Redesigning an antibody against a bacterial acyl carrier protein

The starting design is an antibody Fv, a heavy and a light variable domain, seated against a mostly helical, acid-rich face of a bacterial acyl carrier protein. Every structure and binding effect here is inferred by computation, not observed.

Target: MADKLTRDTLKAHLFEVFQKHAQGKVTVTESSHITGDLGVDSLAVMEIVAELEDRYDMSFPDEELPKIRTVGDVIATLAKRLEADGRLA

Starting design: VH: EVQLVQSGAEVKKPGESLRISCKGSGYSFSRYSIEWVRQMPGKGLEWMGDIGLKDLKINYSPSFQGHVTISADKSISTAYLQWSSLKASDTAMYYCARAIRFGIIIITYWGQGTLVTVSS VL: DIVMTQTPLSLPVTPGEPASISCKSSQSLFSSKLGQNLVTWYLQKPGQSPQLLIYWASDRVSGVPDRFSGSGSGTDFTLKISRVEAEDVGVYYCQNSLVLPITFGQGTKLEIK

Numbering runs sequentially along each chain. Binder residues are marked heavy or light, and unmarked residues are the target's. Heavy Arg31 in CDR-H1 forms salt bridges with Asp54 and Asp57, while heavy Arg101 in CDR-H3 pairs with Glu53 and Asp62. Heavy Ile100 and light Tyr55 rest on hydrophobic Leu43 and Met46. Each trial is compared with the template, the best design so far.

Problem: Does light Val61Phe strengthen the binder's hold on the target?

Solution: No, predicted binding stays roughly where it was. Both side chains pack on Leu43 from CDR-L2. The pose shifts, trading some contacts for others with no net benefit.

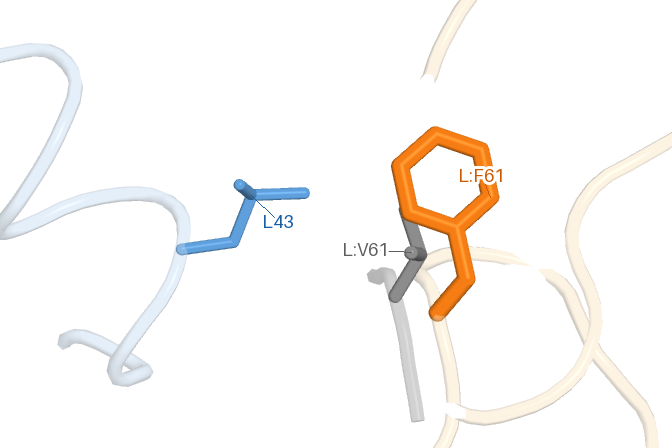
Light Val61Phe beside Leu43, with the old side chain gray, the new one orange and target residues blue. Only one of the repeated predictions is pictured each time, with dashes for its possible hydrogen bonds; the text counts only contacts that most of the models share.

Problem: What happens to affinity when heavy Arg31Phe is introduced?

Solution: Predicted affinity falls sharply. Arginine pairs with Asp54 and Asp57, which an uncharged ring cannot do. The variant has no reliable pose, so that explanation remains an inference.

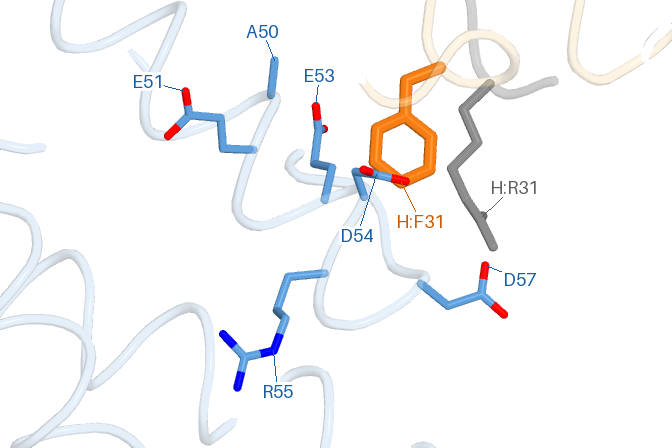
Heavy Arg31Phe, laid onto the earlier pose, near Glu53, Asp54 and Asp57.

Problem: Do heavy Arg31Lys and light Leu34Val together improve or worsen binding?

Solution: They are predicted to worsen it. The lysine packs on Glu53 and Asp54 but loses both salt bridges, hinting that charge alone cannot replace arginine's broad guanidinium group. Light Val34 in CDR-L1 meets Pro66 instead of Leu65, so the blame may be shared.

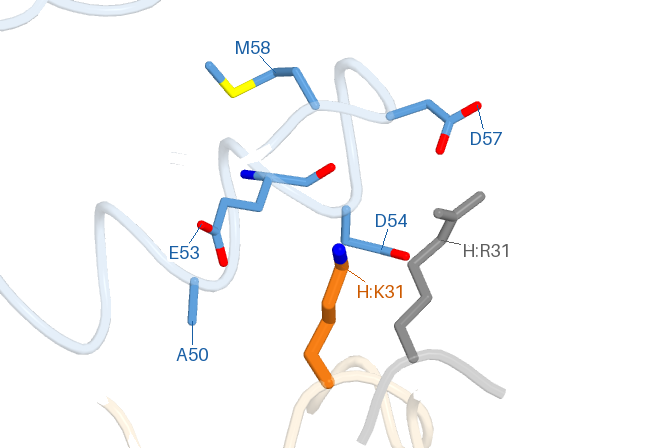
Heavy Arg31Lys near Glu53, Asp54 and Asp57.

Problem: How does heavy Tyr32Arg alter the interaction?

Solution: The modelled interaction is enhanced, and this variant becomes the template. Packing on Ala50 gives way to a salt bridge with Glu47, which heavy Arg98 now also engages. These charge pairs apparently outweigh hydrogen bonds lost elsewhere.

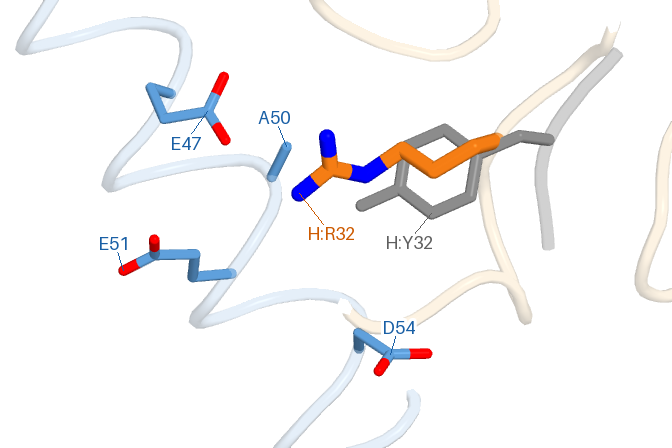
Heavy Tyr32Arg near Glu47, Ala50 and Glu51.

Problem: Would swapping the template for a variant with heavy Arg31Gln and heavy Arg101Leu improve our hit?

Solution: No, a large setback is predicted. The glutamine still packs on Asp54 but loses the Asp57 salt bridge. The leucine makes no lasting contact, giving up Glu53, Asp62 and the Phe60 backbone. Removing two positive charges from beside these acids is the likely cause.

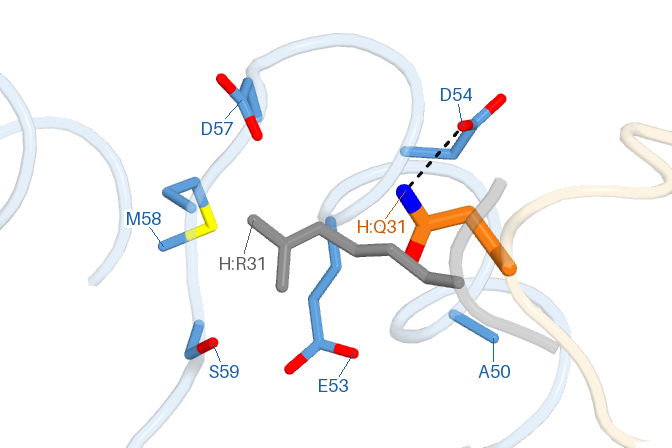
Heavy Arg31Gln near Asp54, Asp57 and Ser59.

Problem: Does heavy Ser28Gly tighten binding?

Solution: No, computed binding hardly moves. This CDR-H1 serine has no stable contact in the current template, and glycine only grazes Asp54, so little seems at stake.

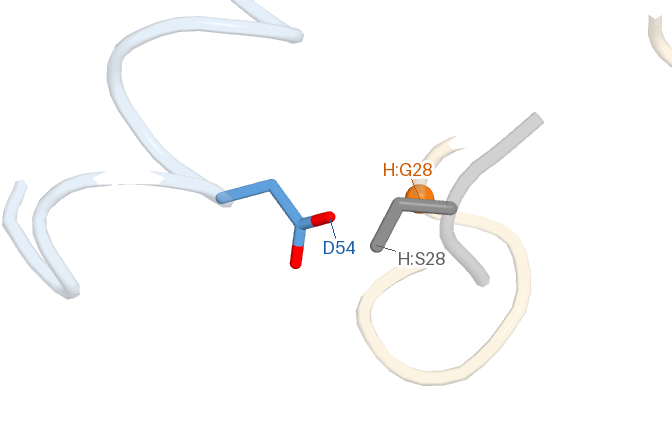
Heavy Ser28Gly beside Asp54.

Problem: What happens to affinity with heavy Arg32Glu and heavy Ile100Val?

Solution: Predicted affinity falls. The glutamate loses the Glu47 salt bridge and may be repelled by nearby acids. Where isoleucine covers Leu43, Met46 and Glu47, the shorter valine just brushes Met46. The pose shifts, and either substitution could be responsible.

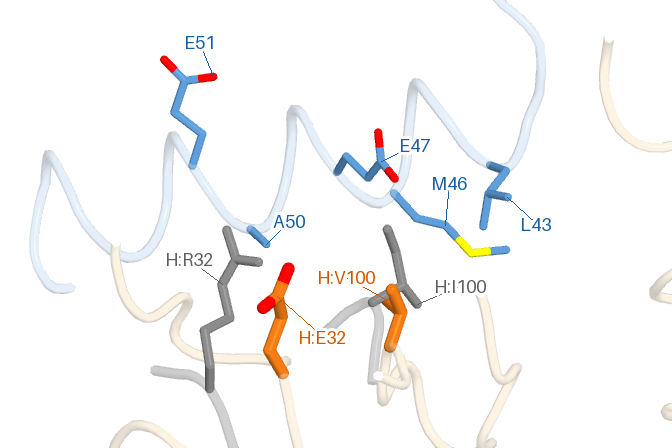
Heavy Arg32Glu and heavy Ile100Val near Leu43, Met46 and Glu47.

Problem: Does light Tyr55Gly help or hurt binding?

Solution: It hurts, in the prediction. This framework tyrosine packs on Ser42, Leu43 and Met46 and hydrogen-bonds to the Leu43 backbone. Glycine scarcely reaches Leu43, probably leaving the patch poorly covered.

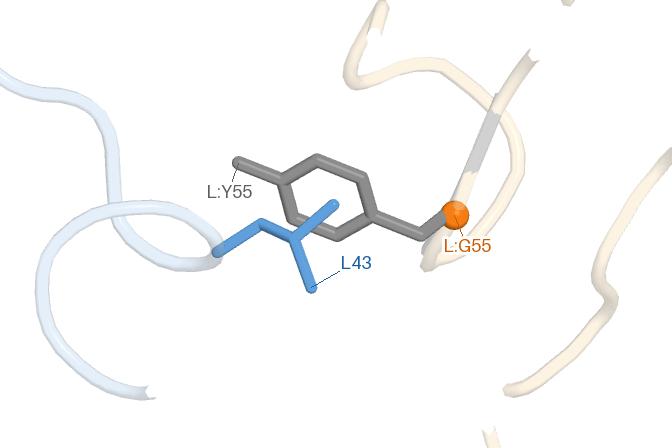
Light Tyr55Gly beside Leu43, with the old binder laid onto the new pose.

Problem: How do heavy Arg101Gly and light Tyr55Leu alter the interaction?

Solution: The computed interaction is greatly diminished. Glycine surrenders the salt bridges to Glu53 and Asp62. Leucine keeps the packing on Leu43 but misses Ser42 and Met46, and has no hydroxyl for a hydrogen bond. Both losses plausibly matter.

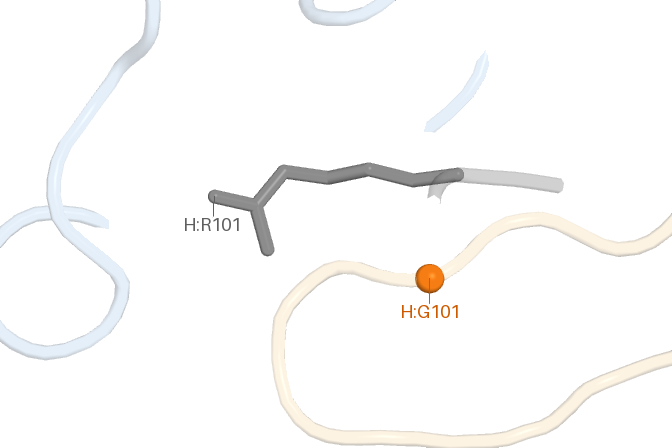
Heavy Arg101Gly, with the old binder laid onto the new pose and no target residue close enough to draw.

Problem: Would a variant with heavy Arg98Lys and heavy Ile100Lys improve on the template?

Solution: No, it is a predicted setback. Heavy Lys98 lets go of Glu47, while heavy Lys100 picks up that salt bridge and still packs on Leu43 and Met46. The pose shifts, however, and heavy Arg31 and heavy Arg101 each lose a salt bridge, which may explain the decline.

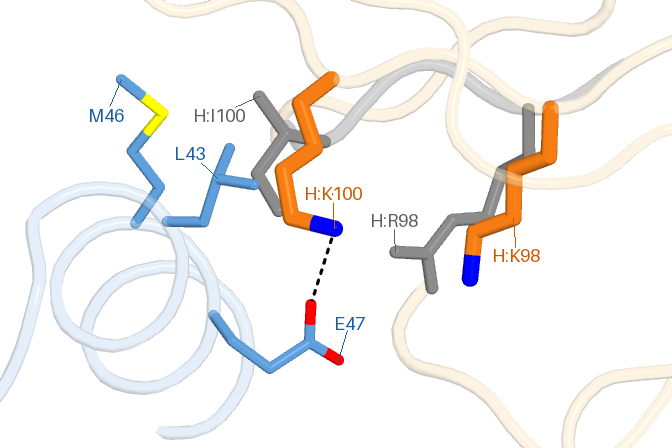
Heavy Arg98Lys and heavy Ile100Lys near Leu43, Met46 and Glu47.

Problem: Do heavy Ser30Thr and light Val61Ile strengthen the binder's grip?

Solution: No, modelled binding gets weaker. The CDR-H1 serine hydrogen-bonds to Asp54, whereas branched threonine only skims it. Light Ile61 packs on Leu43 as valine does, making the lost hydrogen bond the likelier, though unproven, cause.

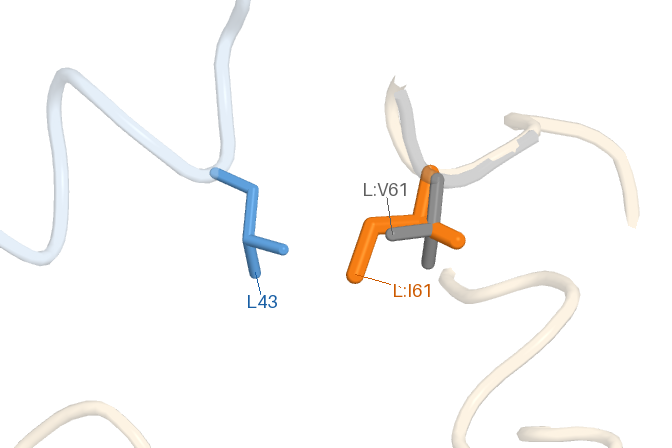
Light Val61Ile beside Leu43.

Problem: What happens to affinity when heavy Ser30Asn and light Leu34Ala are introduced?

Solution: Predicted affinity drops steeply. Asparagine also fails to keep the hydrogen bond to Asp54, and alanine appears too short to replace leucine against Leu65. Their separate costs are unknown.

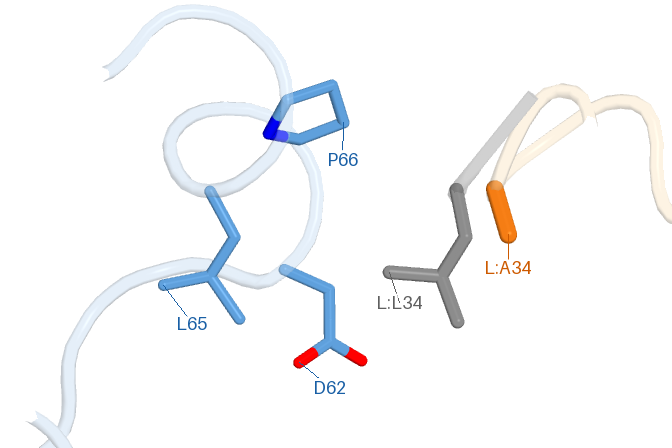
Light Leu34Ala near Asp62, Leu65 and Pro66.

Problem: Do heavy Phe29Ile and heavy Arg32Tyr improve or worsen binding?

Solution: They are predicted to improve it, and both pass into the template. The phenylalanine has no settled contact, but isoleucine packs on Ala50, Glu51 and Asp54. The restored tyrosine gives up the Glu47 salt bridge and touches the target only lightly. Heavy Arg31 trades Asp57 for Glu53 and the Phe60 backbone, suggesting that the pair reseats CDR-H1 more favorably.

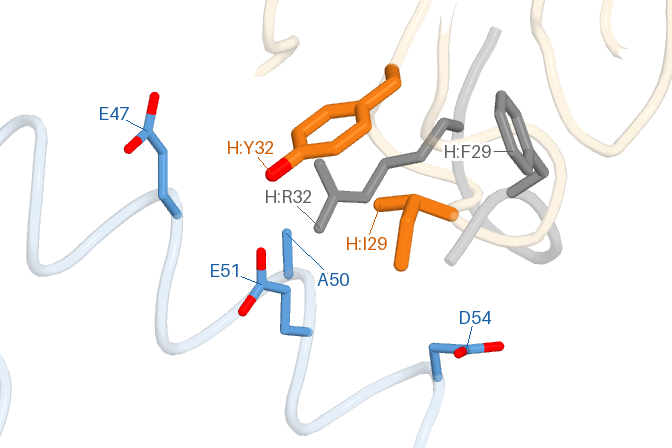
Heavy Phe29Ile and heavy Arg32Tyr near Glu47, Ala50, Glu51 and Asp54.

Problem: How do heavy Ile29Asn and light Val61Ile change the interaction?

Solution: They leave it essentially unaltered in the model, so neither is kept. Asparagine loses the packing on Glu51 but keeps Ala50 and adds a hydrogen bond to Asp54, perhaps an even trade. Light Ile61 sits more fully on Leu43 than valine does.

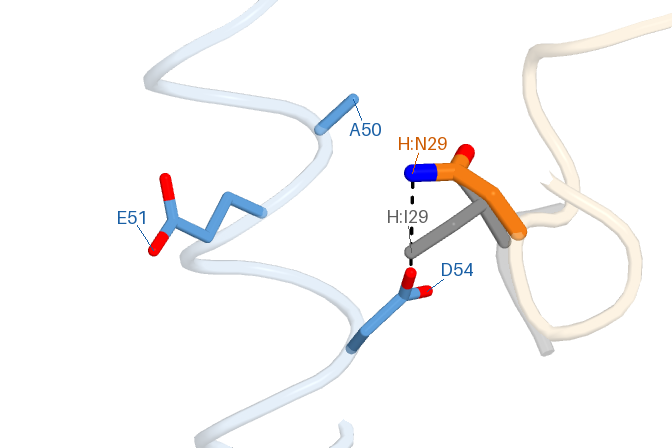
Heavy Ile29Asn near Ala50, Glu51 and Asp54.

Problem: Would adopting heavy Ile104Ser and light Val99Thr improve our hit?

Solution: Yes, an improvement is predicted, and this becomes the template. Neither position, in CDR-H3 and CDR-L3 respectively, holds a contact before or after. Elsewhere, heavy Ile29 loses its packing, while its backbone and that of heavy Ser30 gain hydrogen bonds to Asp54. The effect looks indirect, and the contacts do not reveal its cause.

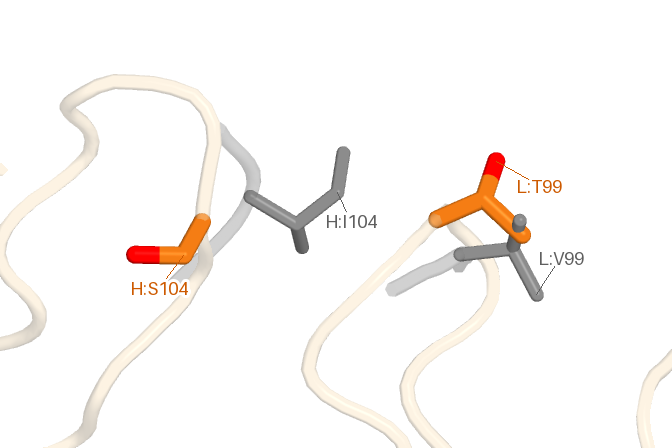
Heavy Ile104Ser and light Val99Thr, with no target residue close enough to draw.

Problem: Does light Tyr55Ala strengthen the hold on the target?

Solution: No, predicted binding weakens. Alanine loses tyrosine's packing on Ser42 and Leu43 and the hydrogen bonds to their backbones. Light Asp59 and light Val61 pick up contacts there, apparently too little to compensate.

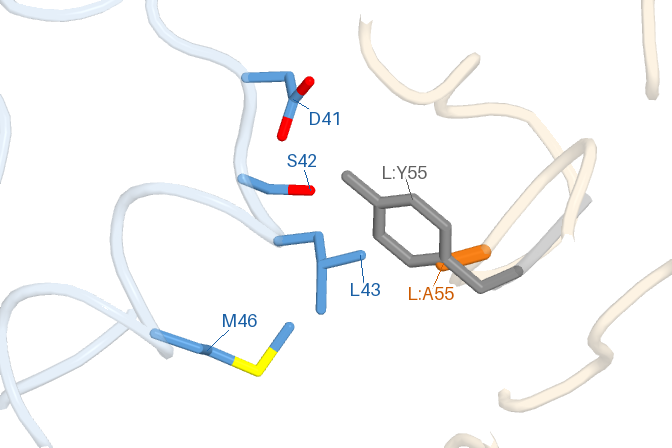
Light Tyr55Ala near Ser42, Leu43 and Met46.

Problem: What happens to affinity with heavy Gly52Leu?

Solution: Computed affinity holds steady, and the template stands. Neither residue at this CDR-H2 position engages the target, and heavy Ser30 loses its packing on Ala50 at no evident cost.

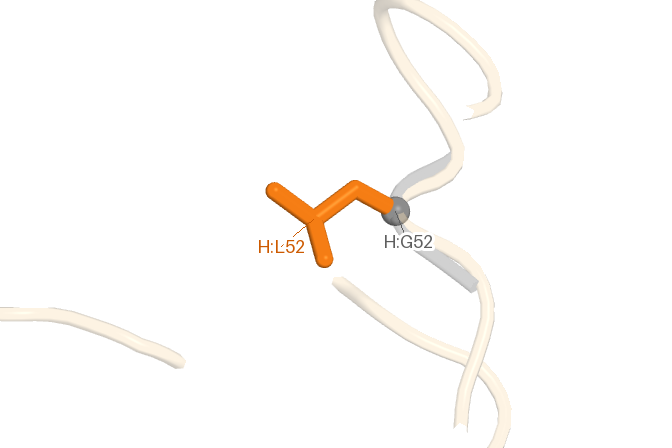
Heavy Gly52Leu, with no target residue close enough to draw.

The best design overall carries heavy Phe29Ile, heavy Ile104Ser and light Val99Thr, with heavy position 32 back at tyrosine. It is predicted to bind far better than the starting design, with a confidently modelled interface.

Final design: VH: EVQLVQSGAEVKKPGESLRISCKGSGYSISRYSIEWVRQMPGKGLEWMGDIGLKDLKINYSPSFQGHVTISADKSISTAYLQWSSLKASDTAMYYCARAIRFGSIIITYWGQGTLVTVSS VL: DIVMTQTPLSLPVTPGEPASISCKSSQSLFSSKLGQNLVTWYLQKPGQSPQLLIYWASDRVSGVPDRFSGSGSGTDFTLKISRVEAEDVGVYYCQNSLTLPITFGQGTKLEIK

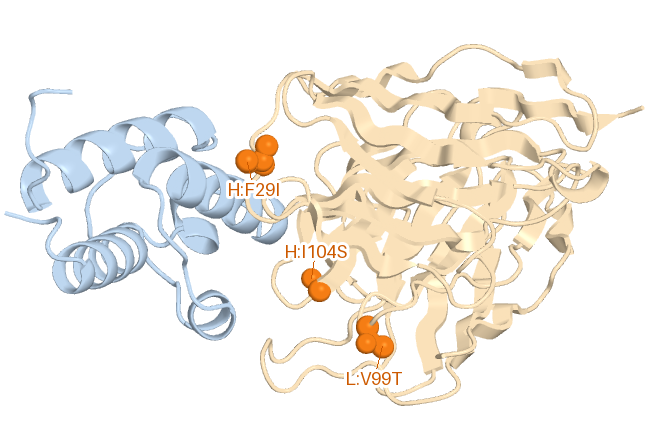
The final complex, with the target pale blue, the binder pale orange and side chains that differ from the start as orange spheres.

The predictions favor arginine against this target's acids. In the final design, heavy Arg31 pairs with Glu53 and Asp62 and hydrogen-bonds to the Phe60 backbone, while heavy Arg98 pairs with Glu47. Asp54 takes hydrogen bonds from the CDR-H1 backbone and from small hydroxyl side chains, with serine apparently preferred at heavy position 30. Heavy position 32 depends on context: arginine helps alongside heavy Phe29, yet tyrosine paired with heavy Ile29 does better still.

The target's hydrophobic surface calls for sizeable side chains. Light Tyr55 has the clearest support, covering Ser42 and Leu43 while bonding to their backbones. Heavy Ile100, heavy Phe102 and light Trp56 cover Met46, the last two also reach Leu65, and light Leu34 rests on Pro66.

The predictions argue against shrinking light Tyr55 or replacing heavy Arg31. More tentatively, since these were only changed in pairs, they discourage shortening light Leu34, altering heavy Ser30, Arg98 or Ile100, placing an acid at heavy position 32, or removing heavy Arg101, although that arginine makes no steady contact in the final pose.